A minibinder against a carboxypeptidase regulatory-like domain protein

A phenylalanine lies exposed on a beta sheet of the target, the carboxypeptidase regulatory-like domain protein from Bacteriovorax sp. DB6_IX, and a 92-residue minibinder lays two helices beside it. All structures and binding outcomes here are computed by a model rather than measured.

Target sequence: MFIALFTTSLLAAPIKGKLYAETKCLKEDTGQLFIAAKSKLIYQIELPPRGSFQVDLPAGEYRVSYIMKNGCSANQTITHKNKAQSMGLKVRK

Starting binder: NEIEIEIDKPLDPKEIEELEKFIRALIRNLLILLGDVKEDEEIEMKVESEKNKNGKVKFKAKFDPMDFGDGNISLEEFASLVKKYVKKAIKQ

Predicted complex (target, then binder):
């Protein structure tokens, strides 16, 4: 029992994300999605403004940012536990 | 703080205006991602452009001094990221 409390798995689990963009943001084809932890960039993914992504990450605190050339953007902090998780990003000006 | 970005190709006035807006938004987004800037915080920033003698456009972004988290990224490293993604956006 106590050993199980101190020996949690550090295996990565998926985060599935969806971008929900305002119509004005659809004038550009793609933007850049960034995922960071403690000021360290971990992922950079080019996505359309209503696209989807999936990344595997261990449990932790992450910052997710999306930015388009036209200035449309989204930012979100997420607490990820060691299990599958979904998130949404509202992309706006 | 000041970041200087030189573009190797000519840009028309509309492209220049769009890139100035993008540089501002990219810097703001990366400051939120990697630095001490909160999502709803206003950032005082000036993005200017000028043409060099060869017709190439140079952008200068000036923004307030700030900490980059617990010192995990330097201004030079931050500037390198900004330059990288500005140039990537231009190739599209």
């Amino acid at each position: 029992m106590f050993i199980a409390l101190f020996t949690t798995s550090l295996l990565a689990a998926p985060i599935k994300g969806k971008l929900y963009a305002e119509t004005k943001c659809l004038k550009e084809d793609t933007g850049q999605l960034f995922i960071a932890a403690k000021s360290k960039l971990i992922y950079q993914i080019e996505l359309p403004p209503r696209g989807s992504f999936q990344v595997d990450l261990p449990a932790g605190e992450y910052r997710v940012s999306y930015i388009m050339k036209n200035g449309c953007s989204a930012n979100q902090t997420i607490t990820h536990k060691n299990k599958a998780q979904s998130m949404g990003l509202k992309v706006r000006k | 703080n000041e970041i200087e970005i030189e573009i190797d190709k000519p840009l028309d006035p509309k492209e220049i205006e769009e890139l100035e807006k993008f540089i501002r938004a990219l810097i703001r987004n990366l400051l939120i991602l990697l630095g001490d800037v909160k999502e709803d915080e206003e950032i005082e920033m000036k993005v200017e452009s000028e043409k060099n003698k060869n017709g190439k456009v140079k952008f200068k972004a000036k923004f307030d001094p700030m900490d980059f988290g617990d010192g995990n990224i330097s201004l030079e490293e931050f500037a390198s990221l900004v330059k990288k993604y500005v140039k990537k956006a231009i190739k599209q």

That phenylalanine, target F34, meets L30 and L33 of the binder's first helix and Y85 of its second. The first helix also crosses target S65 and I67, ending near target R63 and S39. Each variant is built on the best design so far, the baseline, and compared with it.

We begin with A25K, at a first-helix alanine that only grazes target I67 and G71. Predicted binding is stronger, and the edit is kept. The lysine lies against both residues and hydrogen-bonds to the backbone of target G71, although binder E39 leaves target N75. Its long chain probably spans a gap that a methyl group cannot.

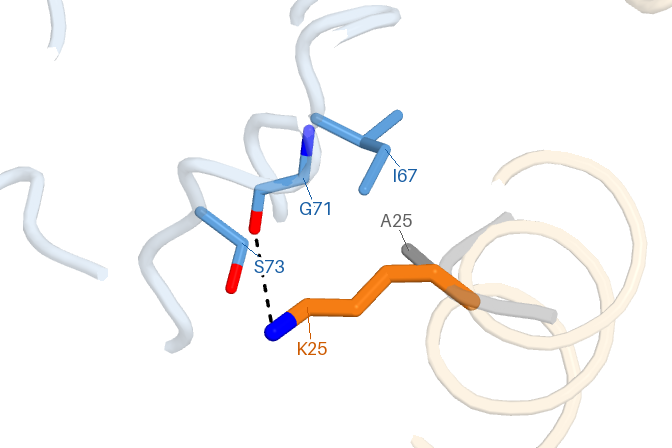
A25K, with the old side chain in gray, the new one in orange, and target I67, G71 and S73 in blue. In every panel, a dashed line is a polar contact in that particular model; the text goes by what most predictions agree on, which may be fewer bonds.

F22W+L34F+F68L+I73R changes first-helix F22, which rests on target M68 and K69, and three residues around target S39: L34 at the helix end, and F68 and I73 in a loop. The variant ranks lower. The new phenylalanine reaches target A36 and L41, and R73 bonds to the target S39 backbone, but binder positions 25, 32 and 68 lose their hydrogen bonds to the target. Those losses may outweigh the gains.

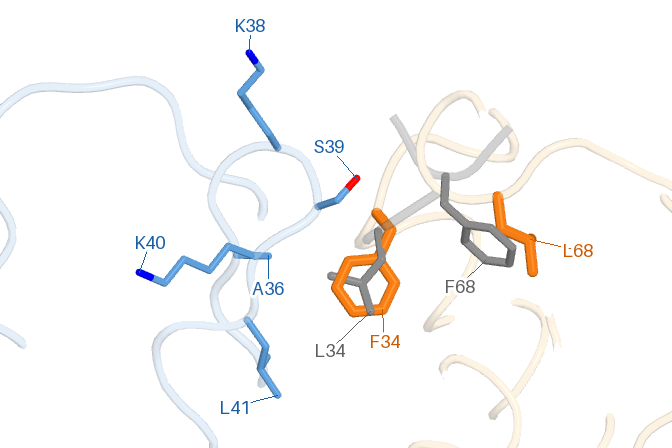
L34F and F68L beside target A36, K38, S39, K40 and L41.

L30F replaces a first-helix leucine that sits against target F34. Predicted binding is essentially unchanged, so the baseline stays. The ring meets the same partner, and binder L26 now touches target I67. Either large hydrophobic side chain seems adequate here.

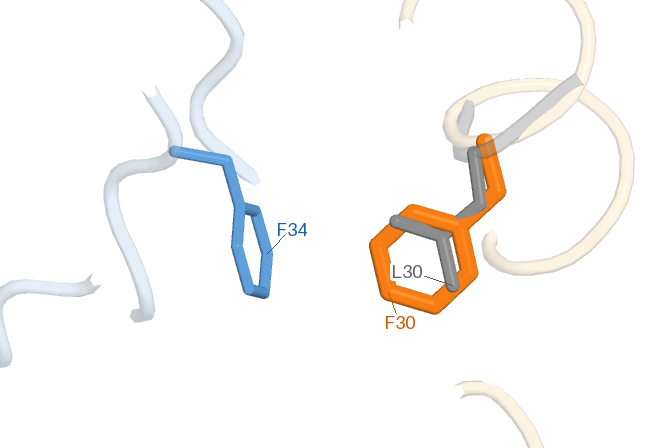
L30F next to target F34.

F22W+L30V+D36G alters the ring on target M68 and K69, the leucine on target F34, and a loop aspartate with no stable partner. Predicted binding is much weaker. W22 bonds to the target M68 backbone, but V30 falls short of target F34, and binder I32 loses its backbone bond to target R63. Poorer cover of the target's ring could contribute, though the edits are not separated.

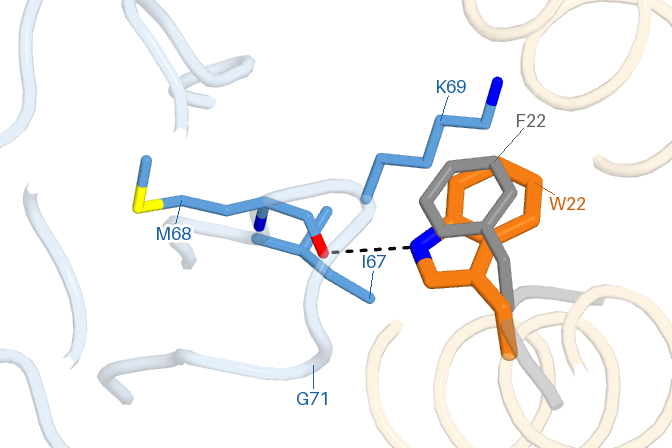
F22W with target I67, M68, K69 and G71.

L30F+I32M+G69S+G71Y revisits the leucine on target F34, and adds first-helix I32, which contacts target N75 and R63, and two loop glycines that skim target S39. This variant ranks higher, and all four edits join the baseline. F30 and M32 keep the old partners, S69 has none, Y71 stays marginal, and binder L26 gains target I67. Since L30F alone is neutral, the other edits or the combination presumably matter, but the contacts do not show how.

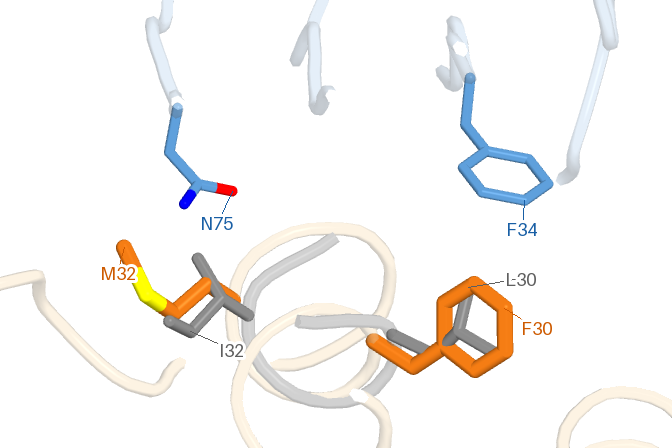
I32M and L30F with target N75 and F34.

F22Q+L34D+Y71Q+Y85H edits F22, which spans target I67 to K69, L34 and Y71 near target S39, and Y85 on target F34 and Q44. Predicted binding is sharply reduced, and the model cannot place the binder reliably. Removing so much nonpolar surface at once is a plausible cause.

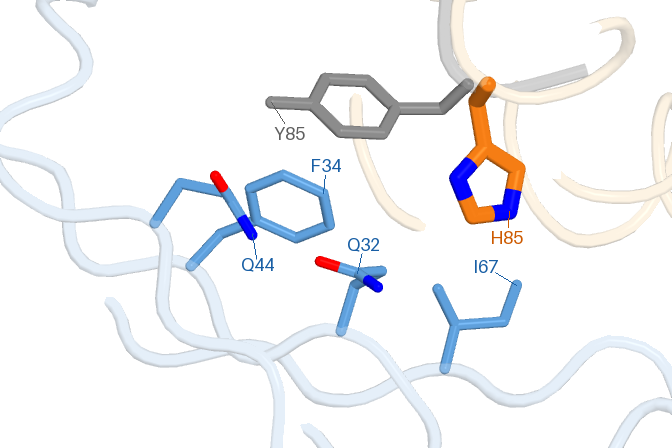
Y85H, laid onto the earlier design's pose, with target Q32, F34, Q44 and I67.

In F30Y+L33D+D36L+A89L, the outgoing L33 nestles among target F34, A36, R63, V64 and S65, while F30 meets target F34, D36 brushes target R63, and second-helix A89 holds target K69. The variant ranks far lower. No dependable pose emerges. I suspect the cost of burying a carboxylate at position 33, though the other edits may share the blame.

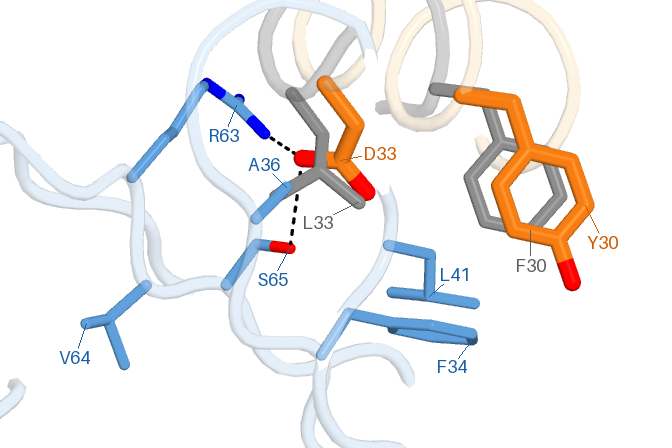
L33D and F30Y with target F34, A36, L41, R63, V64 and S65.

F22M+N29R+Y71F changes the ring on target I67 to K69, the tyrosine near target S39, and first-helix N29, which hydrogen-bonds to target S65 and N75 and leans on target I67. Together they are predicted to weaken binding greatly. The binder's placement becomes uncertain, perhaps because arginine is too long for the polar niche that asparagine occupies.

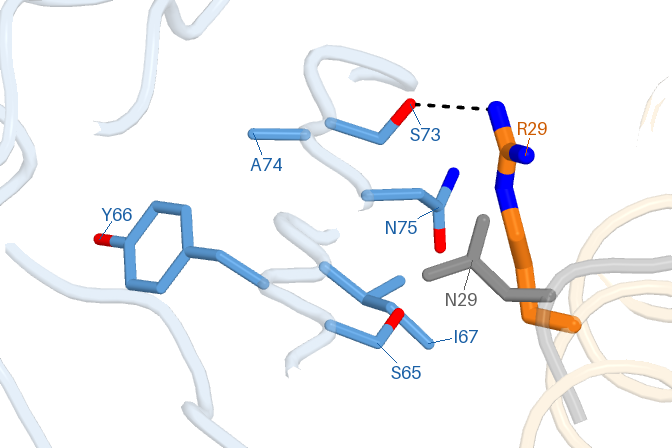
N29R among target S65, Y66, I67, S73, A74 and N75.

F22W on its own enlarges the ring lying across target I67, M68 and K69. Predicted binding is much weaker. The tryptophan bonds to the target M68 backbone but no longer rests on target I67, and binder Q92 loses its bond to target T30. The indole apparently fits less well despite the added bond, which may partly explain the earlier variants containing it.

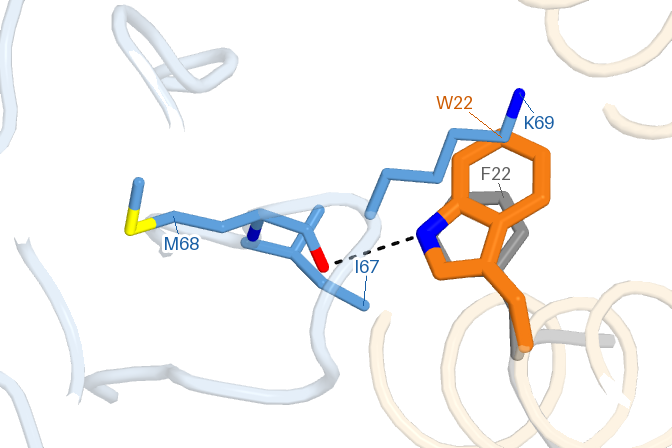
F22W beside target I67, M68 and K69.

I73A trims a loop residue in only glancing contact with target S39. It ranks lower. The alanine has no lasting contact, and neighboring N72 lets go of target S39 and the target K38 backbone. The isoleucine probably helps hold this binder loop in position.

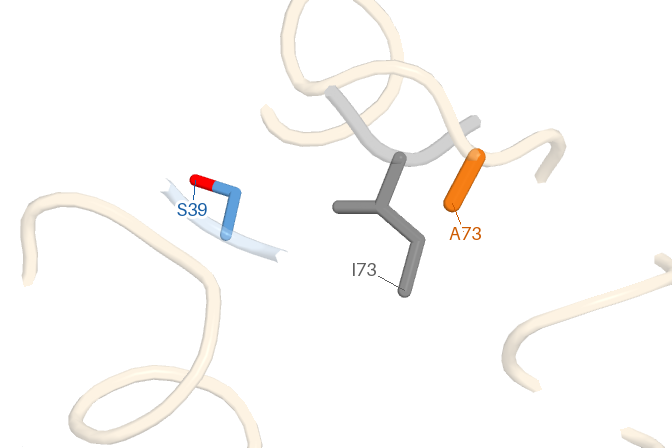
I73A near target S39.

F22W+L33W+Y71N+N72M pairs the same ring change with edits at the leucine between target F34 and R63 and at two loop residues beside target K38 and S39. Predicted binding is greatly reduced, with no trustworthy pose to inspect. F22W could suffice, and a second tryptophan may overfill the space at position 33.

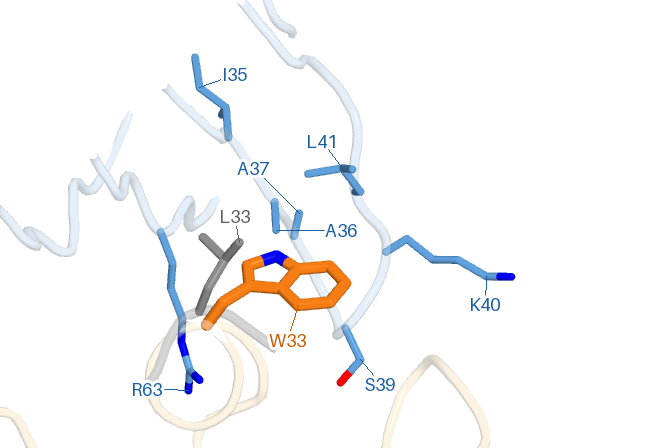
L33W, laid onto the earlier design's pose, with target residues including A36, S39, L41 and R63.

L34P replaces the leucine that closes the first helix, which touches target S39 and bonds to it through the backbone. The variant ranks far lower, and its docking is unresolved. Proline lacks an amide hydrogen and restricts the backbone, so it likely distorts this turn.

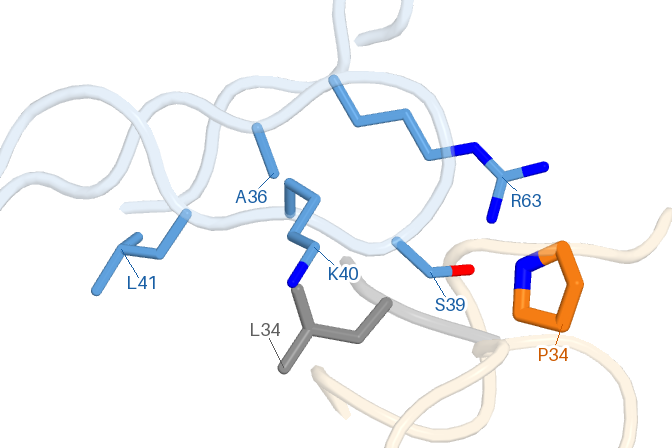
L34P, laid onto the earlier design's pose, with target A36, S39, K40, L41 and R63.

L33Q+D36P+A89S changes the leucine beside target F34 and A36, the aspartate near target R63, and the alanine on target K69. Predicted binding is far weaker. Q33 hydrogen-bonds to target S65 and the backbones of target F34 and R63, but bonds from binder positions 25, 29 and 89 to target G71, N75 and K69 disappear. The new polar contacts may not repay the cost of stripping water from glutamine, and the proline could also disturb its loop.

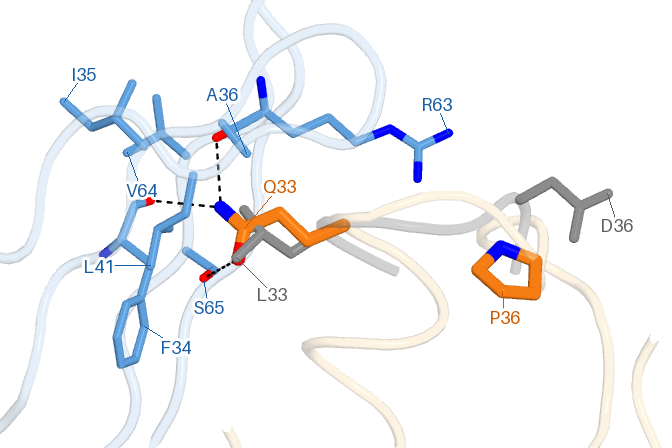
L33Q and D36P with target residues including F34, A36, R63 and S65.

L26A shortens a first-helix leucine resting on target I67. This single edit is predicted to weaken binding severely. The alanine loses that contact, and binder F22 and K25 also come off target I67, while Y85 moves onto it. L26 seems to organize the packing of its neighbors.

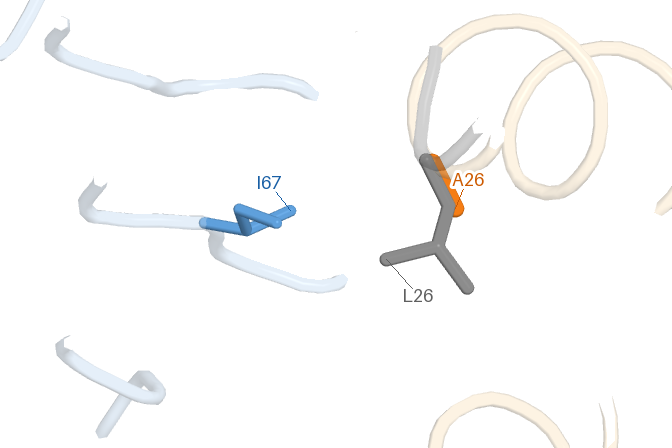
L26A next to target I67.

E18T+L19M+G35L alters two first-helix residues without regular target partners, and the loop glycine whose backbone bonds to target R63. Predicted binding is improved, and all three edits are carried forward. T18 settles against target K69, M19 grazes it, and L35 makes no persistent contact. Binder D36 now lies against target R63 and binder K88 forms a salt bridge with target E46, while N72 slips off target S39. The gain may be partly indirect, and no one edit can claim it.

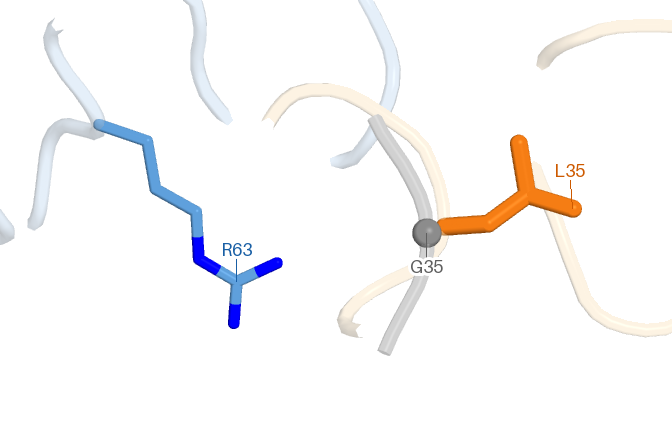
G35L beside target R63.

K25R+L26M+N29F+K38R replaces the lysine bonded to target G71, the leucine on target I67, the asparagine bonded to target S65 and N75, and a binder loop lysine near the like-charged target R63. The variant ranks far lower. F29 spreads over target F34 and S65 to I67, but the hydrogen bonds at binder positions 25 and 29 vanish, T18 leaves target K69, and F22 leaves target I67 and M68. The bulkier side chains may push the helix out of place.

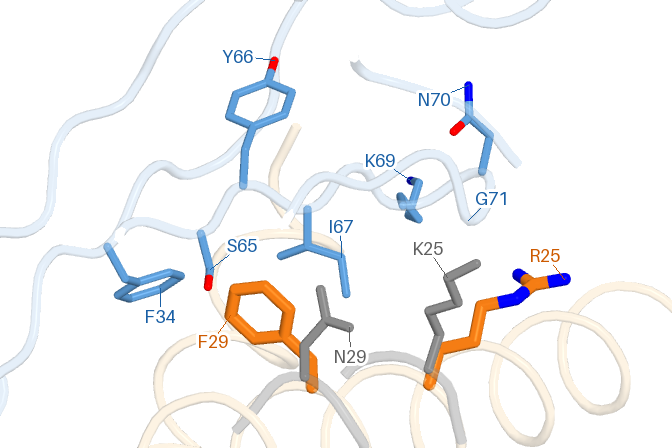
N29F and K25R with target residues including F34, S65, I67 and G71.

The best design is therefore E18T+L19M+A25K+L30F+I32M+G35L+G69S+G71Y. Its predicted binding is far stronger than that of the starting binder, and its interface is modelled with confidence.

Final binder: NEIEIEIDKPLDPKEIETMEKFIRKLIRNFLMLLLDVKEDEEIEMKVESEKNKNGKVKFKAKFDPMDFSDYNISLEEFASLVKKYVKKAIKQ

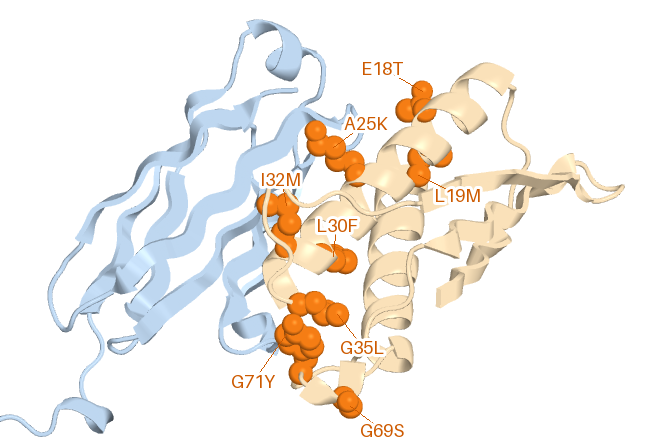
The final complex, with the target in pale blue, the binder in pale orange, and side chains that differ from the start as orange spheres.

For this target, the predictions favor a helix whose hydrophobic side chains match the sheet in size: phenylalanine at 22 and leucine at 26 over target I67, and leucine or phenylalanine at 30 with leucine at 33 beside target F34. Among these, they favor lysine at 25 reaching the target G71 backbone and, on evidence from combined edits only, asparagine at 29 bonding to target S65 and N75. Around the rim, binder L34 and I73 meet target S39, Y85 adds cover to target F34, and D36 and K88 pair with target R63 and E46.

Single edits argue against tryptophan at 22, proline at 34, and alanine at 26 or 73. With less certainty, the predictions also discourage polar or oversized residues at 33 and bulky ones at 29. An extra hydrogen bond appears to be a poor trade when it costs the packing around it.